# Nanobody design review: YlxR domain-containing protein

Target, a YlxR domain-containing protein: MCTVIVGDAPRRTCIACRQKADRDELTRFVIRPDQHPAIVHDVSATLPGRGAWVHPDAACLKKALTSASFARAFRTKVTASDLPRMDTEPKKSG

Starting nanobody, numbered sequentially along the chain: EVQLVESGGGLVQPGGSLRLSCAASGFDFEYYIMSWVRQAPGKGLEWIGRIWPFGATDYNPSLKSLVTISRDNSKNTLYLQMNSLRAEDTATYYCARYADRSKSGLDIWGQGTTVTVSS

Predicted complex (target, then binder):
Amino acid sequence: MCTVIVGDAPRRTCIACRQKADRDELTRFVIRPDQHPAIVHDVSATLPGRGAWVHPDAACLKKALTSASFARAFRTKVTASDLPRMDTEPKKSG
Amino acid sequence: EVQLVESGGGLVQPGGSLRLSCAASGFDFEYYIMSWVRQAPGKGLEWIGRIWPFGATDYNPSLKSLVTISRDNSKNTLYLQMNSLRAEDTATYYCARYADRSKSGLDIWGQGTTVTVSS
Repeated sequence: MCTVIVGDAPRRTCIACRQKADRDELTRFVIRPDQHPAIVHDVSATLPGRGAWVHPDAACLKKALTSASFARAFRTKVTASDLPRMDTEPKKSG
Repeated sequence: EVQLVESGGGLVQPGGSLRLSCAASGFDFEYYIMSWVRQAPGKGLEWIGRIWPFGATDYNPSLKSLVTISRDNSKNTLYLQMNSLRAEDTATYYCARYADRSKSGLDIWGQGTTVTVSS
């Protein structure tokens, strides 16, 4: 039970743009090797383990949602099948 | 241009169900947090909930048991399923997009679709 209220929320670094932000402004991902896909969106930011934090905007999400970005963030191998599903094909702009 | 167009509103009997749709265009829908908001006649805006790109949802606690938000990123479409409708659910229902970094909350809105719950 946490009874201490400390002013501002803890800050985290977005893995896409490398800027710090309050954790309440960021989206958290964790890796759960026992799940498929293994990288999951932790909506409440309560799941155990190392978090990868990303701004919830298109630019940061596009940069972060790669095997390389998550492999770096979680310090483990990440394959395309581990990534959260976007049901999206690569496409031309516009 | 960025556009959101709601559809599926109409007259429904109390206890009934209705599914609203929101067609998105002009932006990469799959990367945005999306939301439904409603406004009953003569009342203020009431936030219903939101859905992240990966399907996770967060709801207004007072409406959580009545609604389900879903999305189909391959069709650029947002959905609102409403069940066990009551007269108090009569409202204009808006589809909206969360702004970059959530600085301004919702930045793009549809024109709304009207749901009337009446005998």

All structures, and all gains, losses and ties in binding, are computed rather than measured.

## Trial 1: E30D + A56V

The E30D + A56V variant's predicted affinity is about the same as that of the starting baseline. The shorter D30 only grazes target M86, which binder P53 also stops touching, while V56 meets target V43 as alanine did. Neither replacement is kept.

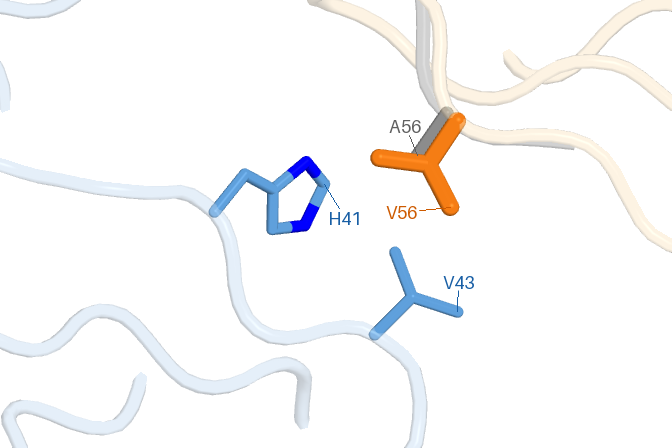
A56V near target H41 and V43, with the old side chain gray, the new one orange and target residues blue. In every panel, a dashed line is a polar contact in that particular model; a bond that most other predictions lack is treated as absent in the text.

## Trial 2: Y31D + T57I

With Y31D + T57I, modelled binding appears greatly diminished. Binder Y31 lies against target A58, K62 and M86, whereas T57 only skims target V43. The variant cannot be placed reliably, so blaming the lost ring is an inference. The baseline stands.

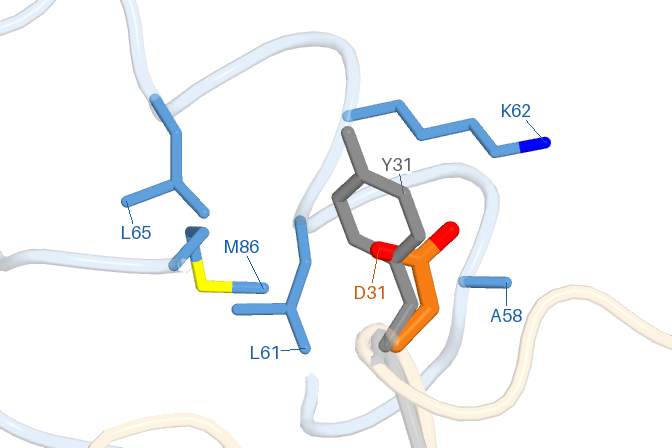
Y31D laid onto the baseline pose, near target A58, K62 and M86.

## Trial 3: Y31N + W52E

Given Y31N + W52E, affinity is expected to fall sharply. Smaller polar groups replace the tyrosine on target A58, K62 and M86 and the tryptophan on target H41 and V43. No dependable pose emerges, and either loss could be responsible. Both replacements are dropped.

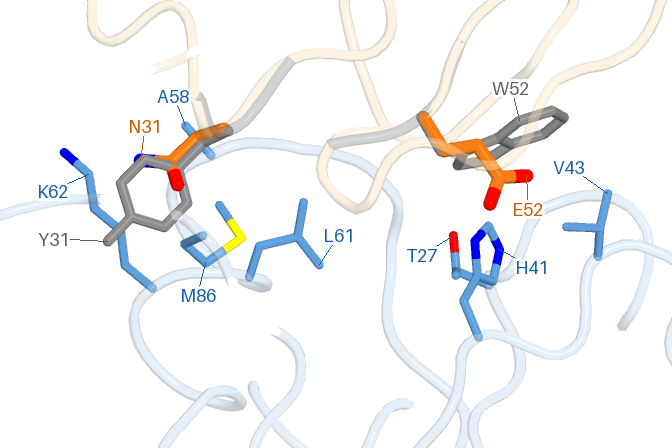
Y31N + W52E laid onto the baseline pose, near target H41, V43, A58, K62 and M86.

## Trial 4: D100P + G105R

On evaluation, D100P + G105R helps predicted binding. Binder D100 sat against target D57, while proline only brushes target P56 and D57. R105 finds no stable partner. Binder K103 gains contact with target D24 and L26, and binder D28 loses packing against target K62.

Removing an acid beside another acid may relieve repulsion, and extra positive charge may suit this acidic region, but the effects cannot be separated. Both replacements enter the baseline.

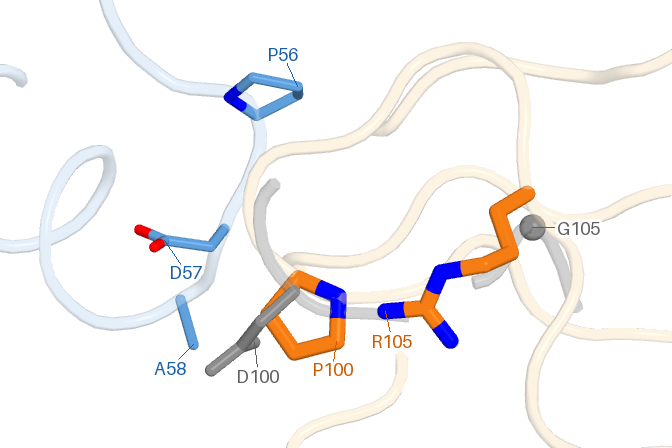
D100P + G105R, with target P56, D57 and A58.

## Trial 5: W52V

Introducing W52V is predicted to lower binding severely. The tryptophan spans target T27, H41 and V43, and without it the binder's placement becomes uncertain. Valine is hydrophobic too, but probably too small to cover this surface. W52 stays.

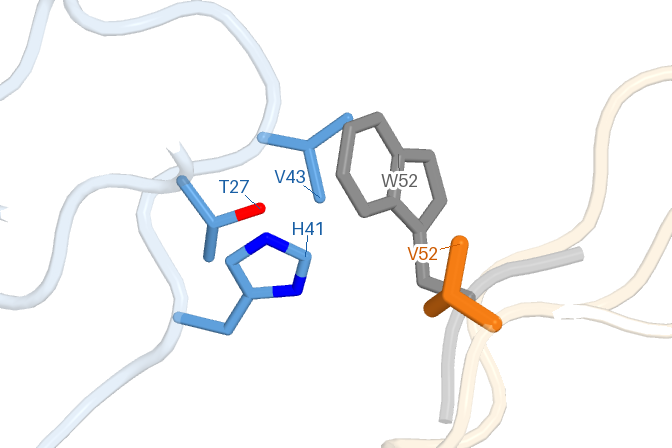
W52V beside target T27, H41 and V43.

## Trial 6: F54W

The F54W variant's computed affinity is higher than the baseline's. Phenylalanine occupies a largely hydrophobic patch formed by target F29, H41, L61, L65, P84 and M86. Tryptophan keeps these contacts, reaches target T27 and hydrogen-bonds to target H41. Binder A56 and D58 also gain contact with target H41 and V43, respectively.

The larger ring plausibly fills the site better while supplying an NH donor that phenylalanine lacks. F54W is carried forward.

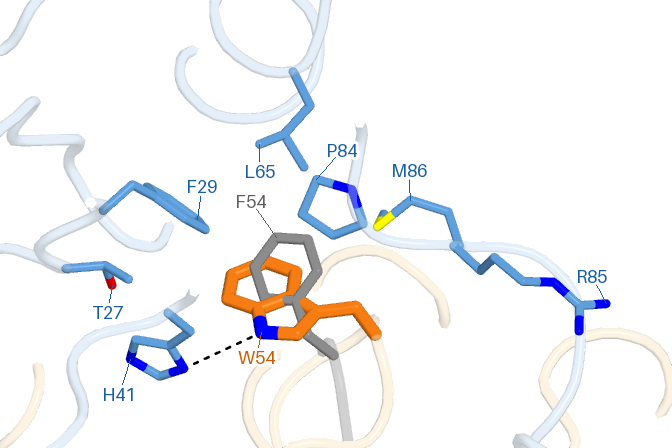
F54W among target T27, F29, H41, L65, P84 and M86.

## Trial 7: R101Y + S102R

In the presence of R101Y + S102R, predicted binding appears much weaker. Binder R101 hydrogen-bonds to target Q19 and H55 and forms a salt bridge with target D57, whereas tyrosine scarcely reaches the latter two. R102 gives up serine's hydrogen bond to target E25 without finding a lasting partner, so a nearby acid does not guarantee a salt bridge. Binder K103 also loses contacts with target E25 and L26. The pair is discarded.

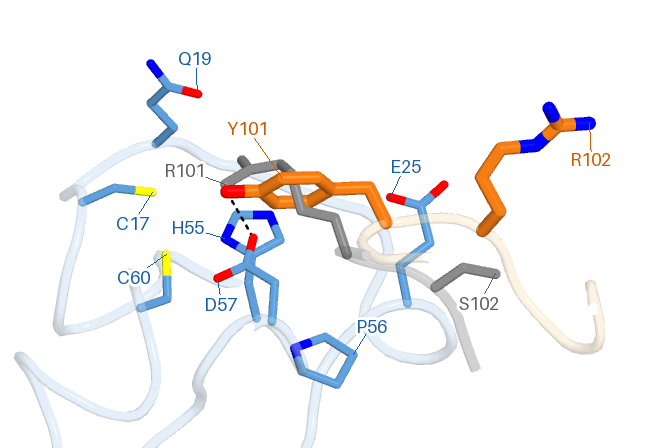
R101Y + S102R near target Q19, E25, H55 and D57.

## Trial 8: Y31N + S104K

With Y31N + S104K, affinity is expected to drop steeply. K104 trades serine's hydrogen bond to target E25 for salt bridges with target D22, D24 and E25. However, N31 retains only target A58, binder D28 loses its salt bridge to target K62, and binder W54 leaves target L65 and P84. The new charge pairs apparently cannot offset these losses, and the baseline is unchanged.

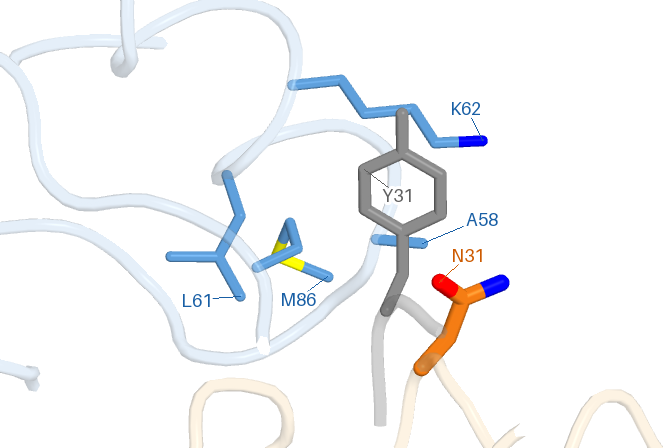
Y31N near target A58, L61, K62 and M86.

## Trial 9: R101L

Evaluated alone, R101L badly hurts modelled binding. Leucine still rests against target H55 and D57, but cannot reproduce arginine's hydrogen bonds or salt bridge. Binder N73 also loses its bond to the target M86 backbone. Packing alone seems insufficient here, so R101 is retained.

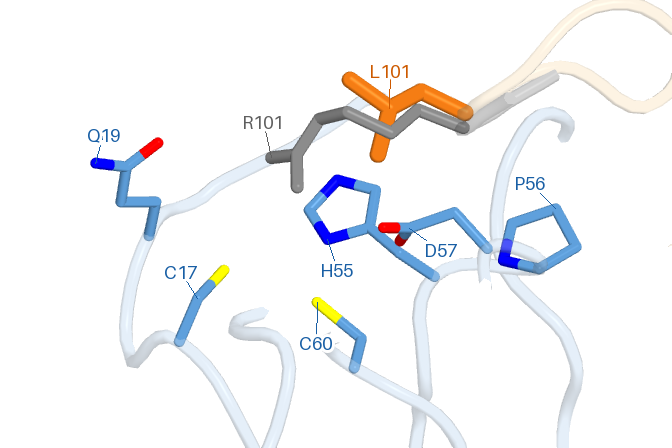
R101L beside target Q19, H55 and D57.

## Trial 10: K103R

Introducing K103R is predicted to lower binding. Arginine preserves the charge, the packing against target E25 and L26, and the hydrogen bond to the latter's backbone. It adds contact with target D24, but the binder's backbone hydrogen bond to target E25 disappears. The bulkier tip may disturb the loop's fit. K103 stays.

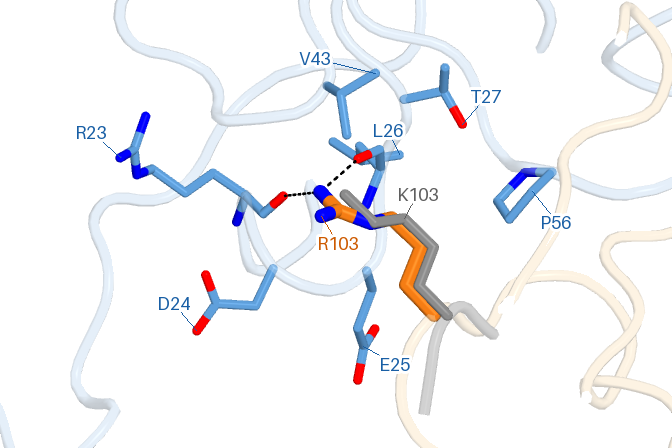
K103R beside target D24, E25 and L26.

## Trial 11: Y31D + P53S

The Y31D + P53S variant's predicted affinity is far below the baseline's. D31 only skims target P56, D57 and A58, and S53 loses proline's contact with target M86. As in trial 8, binder D28 loses its salt bridge and binder W54 parts from target L65 and P84. This recurrence suggests that Y31 supports neighboring contacts, although neither trial isolates it. Neither replacement is adopted.

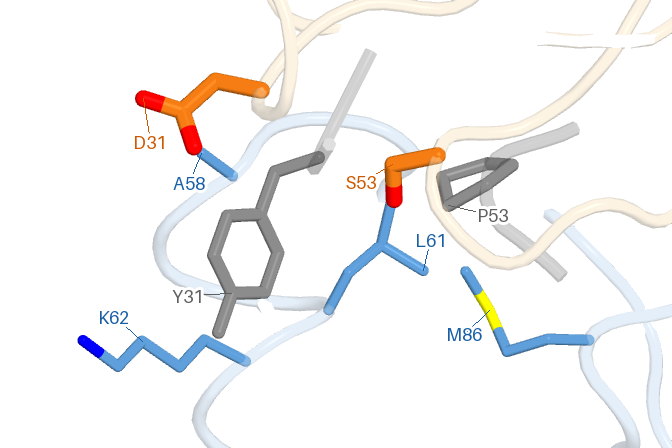
Y31D + P53S near target A58, L61, K62 and M86.

## Trial 12: W54I

With W54I, computed binding appears greatly reduced. Isoleucine touches target F29, H41, P84 and M86, but misses target T27, L61 and L65 and cannot form the side-chain hydrogen bond. Binder D28 and N73 lose polar contacts too. A compact hydrophobic group seems to lack the necessary reach, and W54 remains.

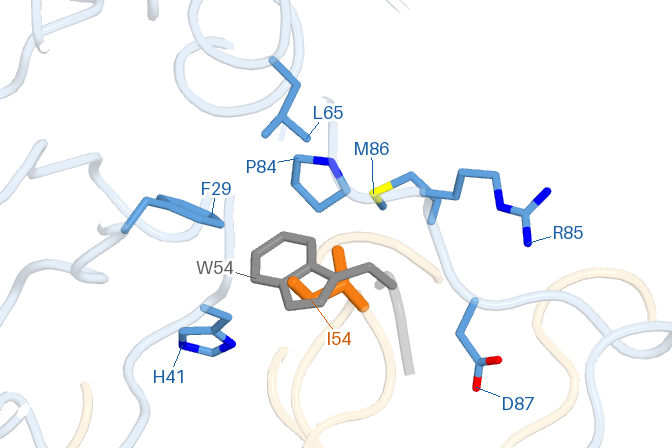
W54I among target F29, H41, L65, P84 and M86.

## Trial 13: W54Y

Given W54Y, affinity is expected to decrease sharply. Tyrosine holds only target F29 and M86, and its hydroxyl does not recover the bond to target H41. Since phenylalanine covered more of this patch, the hydroxyl may be poorly accommodated. The baseline keeps W54.

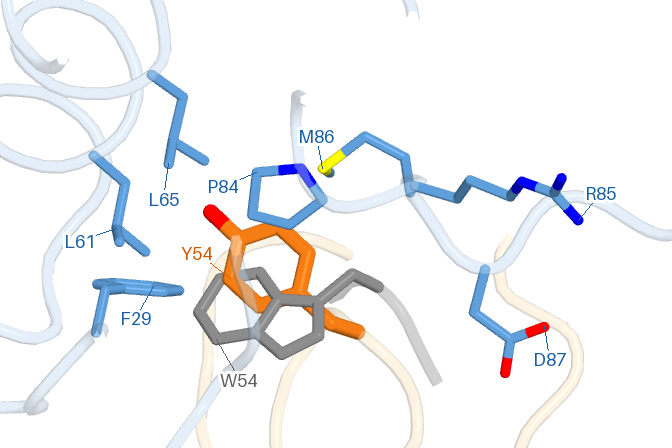
W54Y among target F29, L61, L65, P84 and M86.

## Trial 14: D58F

When evaluated, D58F hurts predicted binding. Either side chain touches target V43, and the differences lie elsewhere. Binder Y98 and P100 gain packing against target P56, and binder R105 pairs with target D24. Meanwhile, binder R101 loses its bond to target Q19 and its packing against target D57, and binder K103 its packing against target E25. The local contact does not explain this rearrangement. D58 is retained.

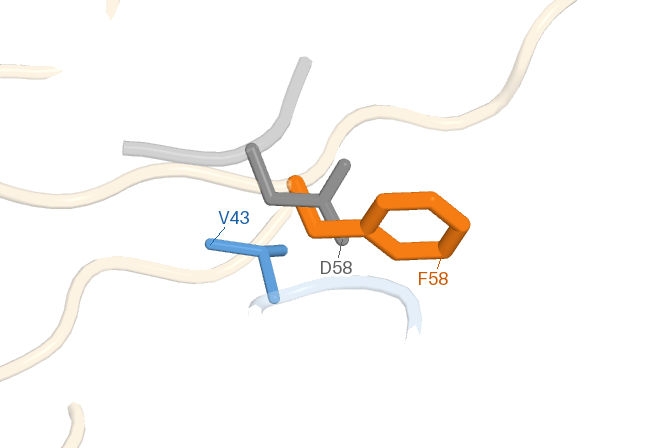
D58F beside target V43.

## Trial 15: I33L + A56V

Introducing I33L + A56V is predicted to raise binding. L33 gives up isoleucine's contact with target P56, V56 meets target H41 as alanine did, and binder W54 loses contact with target M86. These contacts do not explain the gain. A56V was also part of the neutral pair in trial 1, on a different baseline, so neither replacement can take sole credit. Both are carried forward.

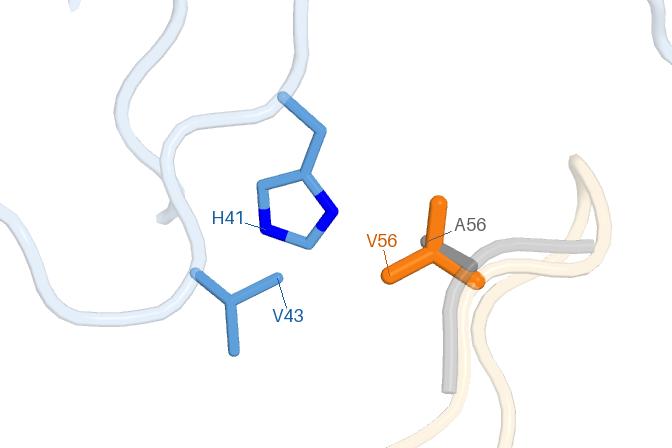
A56V beside target H41 and V43.

## Trial 16: P53V + K103N

In the presence of P53V + K103N, modelled binding appears strongly diminished. V53 loses proline's contact with target M86, while N103 hydrogen-bonds to the backbone of target R23, D24 and L26 but leaves target E25 and P56. The pose shifts: binder L33 and W52 gain packing, but Y31 separates from target K62 and M86, and binder D28 loses its salt bridge. Either replacement could drive the shift, and neither is kept.

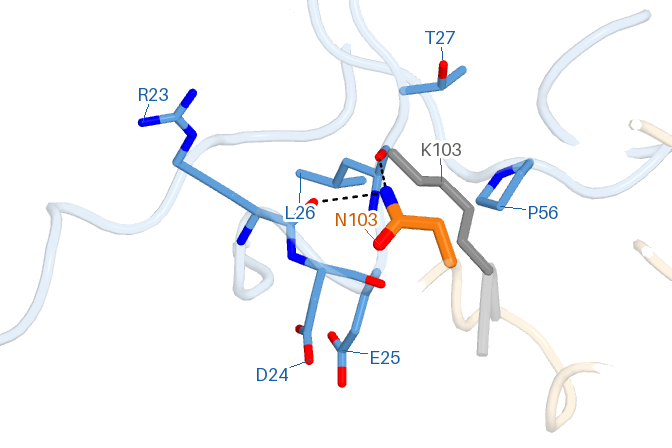
K103N near target R23, D24, E25, L26 and P56.

## I33L + F54W + A56V + D100P + G105R

The best design combines these replacements. It has a confidently modelled interface and is predicted to bind far better than the starting nanobody.

Its sequence: EVQLVESGGGLVQPGGSLRLSCAASGFDFEYYLMSWVRQAPGKGLEWIGRIWPWGVTDYNPSLKSLVTISRDNSKNTLYLQMNSLRAEDTATYYCARYAPRSKSRLDIWGQGTTVTVSS

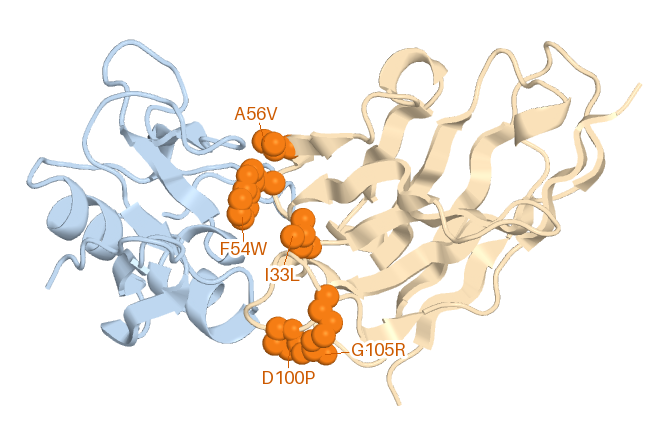
The whole complex, with the target pale blue, the binder pale orange and the changed side chains as orange spheres.

## What the predictions favor

The predictions favor large aromatics on the target's hydrophobic surface. Binder position 54 prefers tryptophan, which reaches across target F29, L61, L65 and P84 and bonds to target H41. Binder W52 covers target H41 and V43. Binder Y31 and P53, both against target M86, also look worth preserving, though that evidence comes only from paired replacements.

On the acidic side, they favor well-placed polar groups: binder R101 against target Q19, H55 and D57, and binder K103, flanked by serines, along target E25 and L26. The D100P + G105R and I33L + A56V gains are supported only as pairs.

They disfavor smaller or more polar replacements for the binder's aromatics, an uncharged residue at 101, arginine at 103 and phenylalanine at 58. In these predictions, new salt bridges or hydrogen bonds do not make up for disrupted packing around binder Y31 and W54.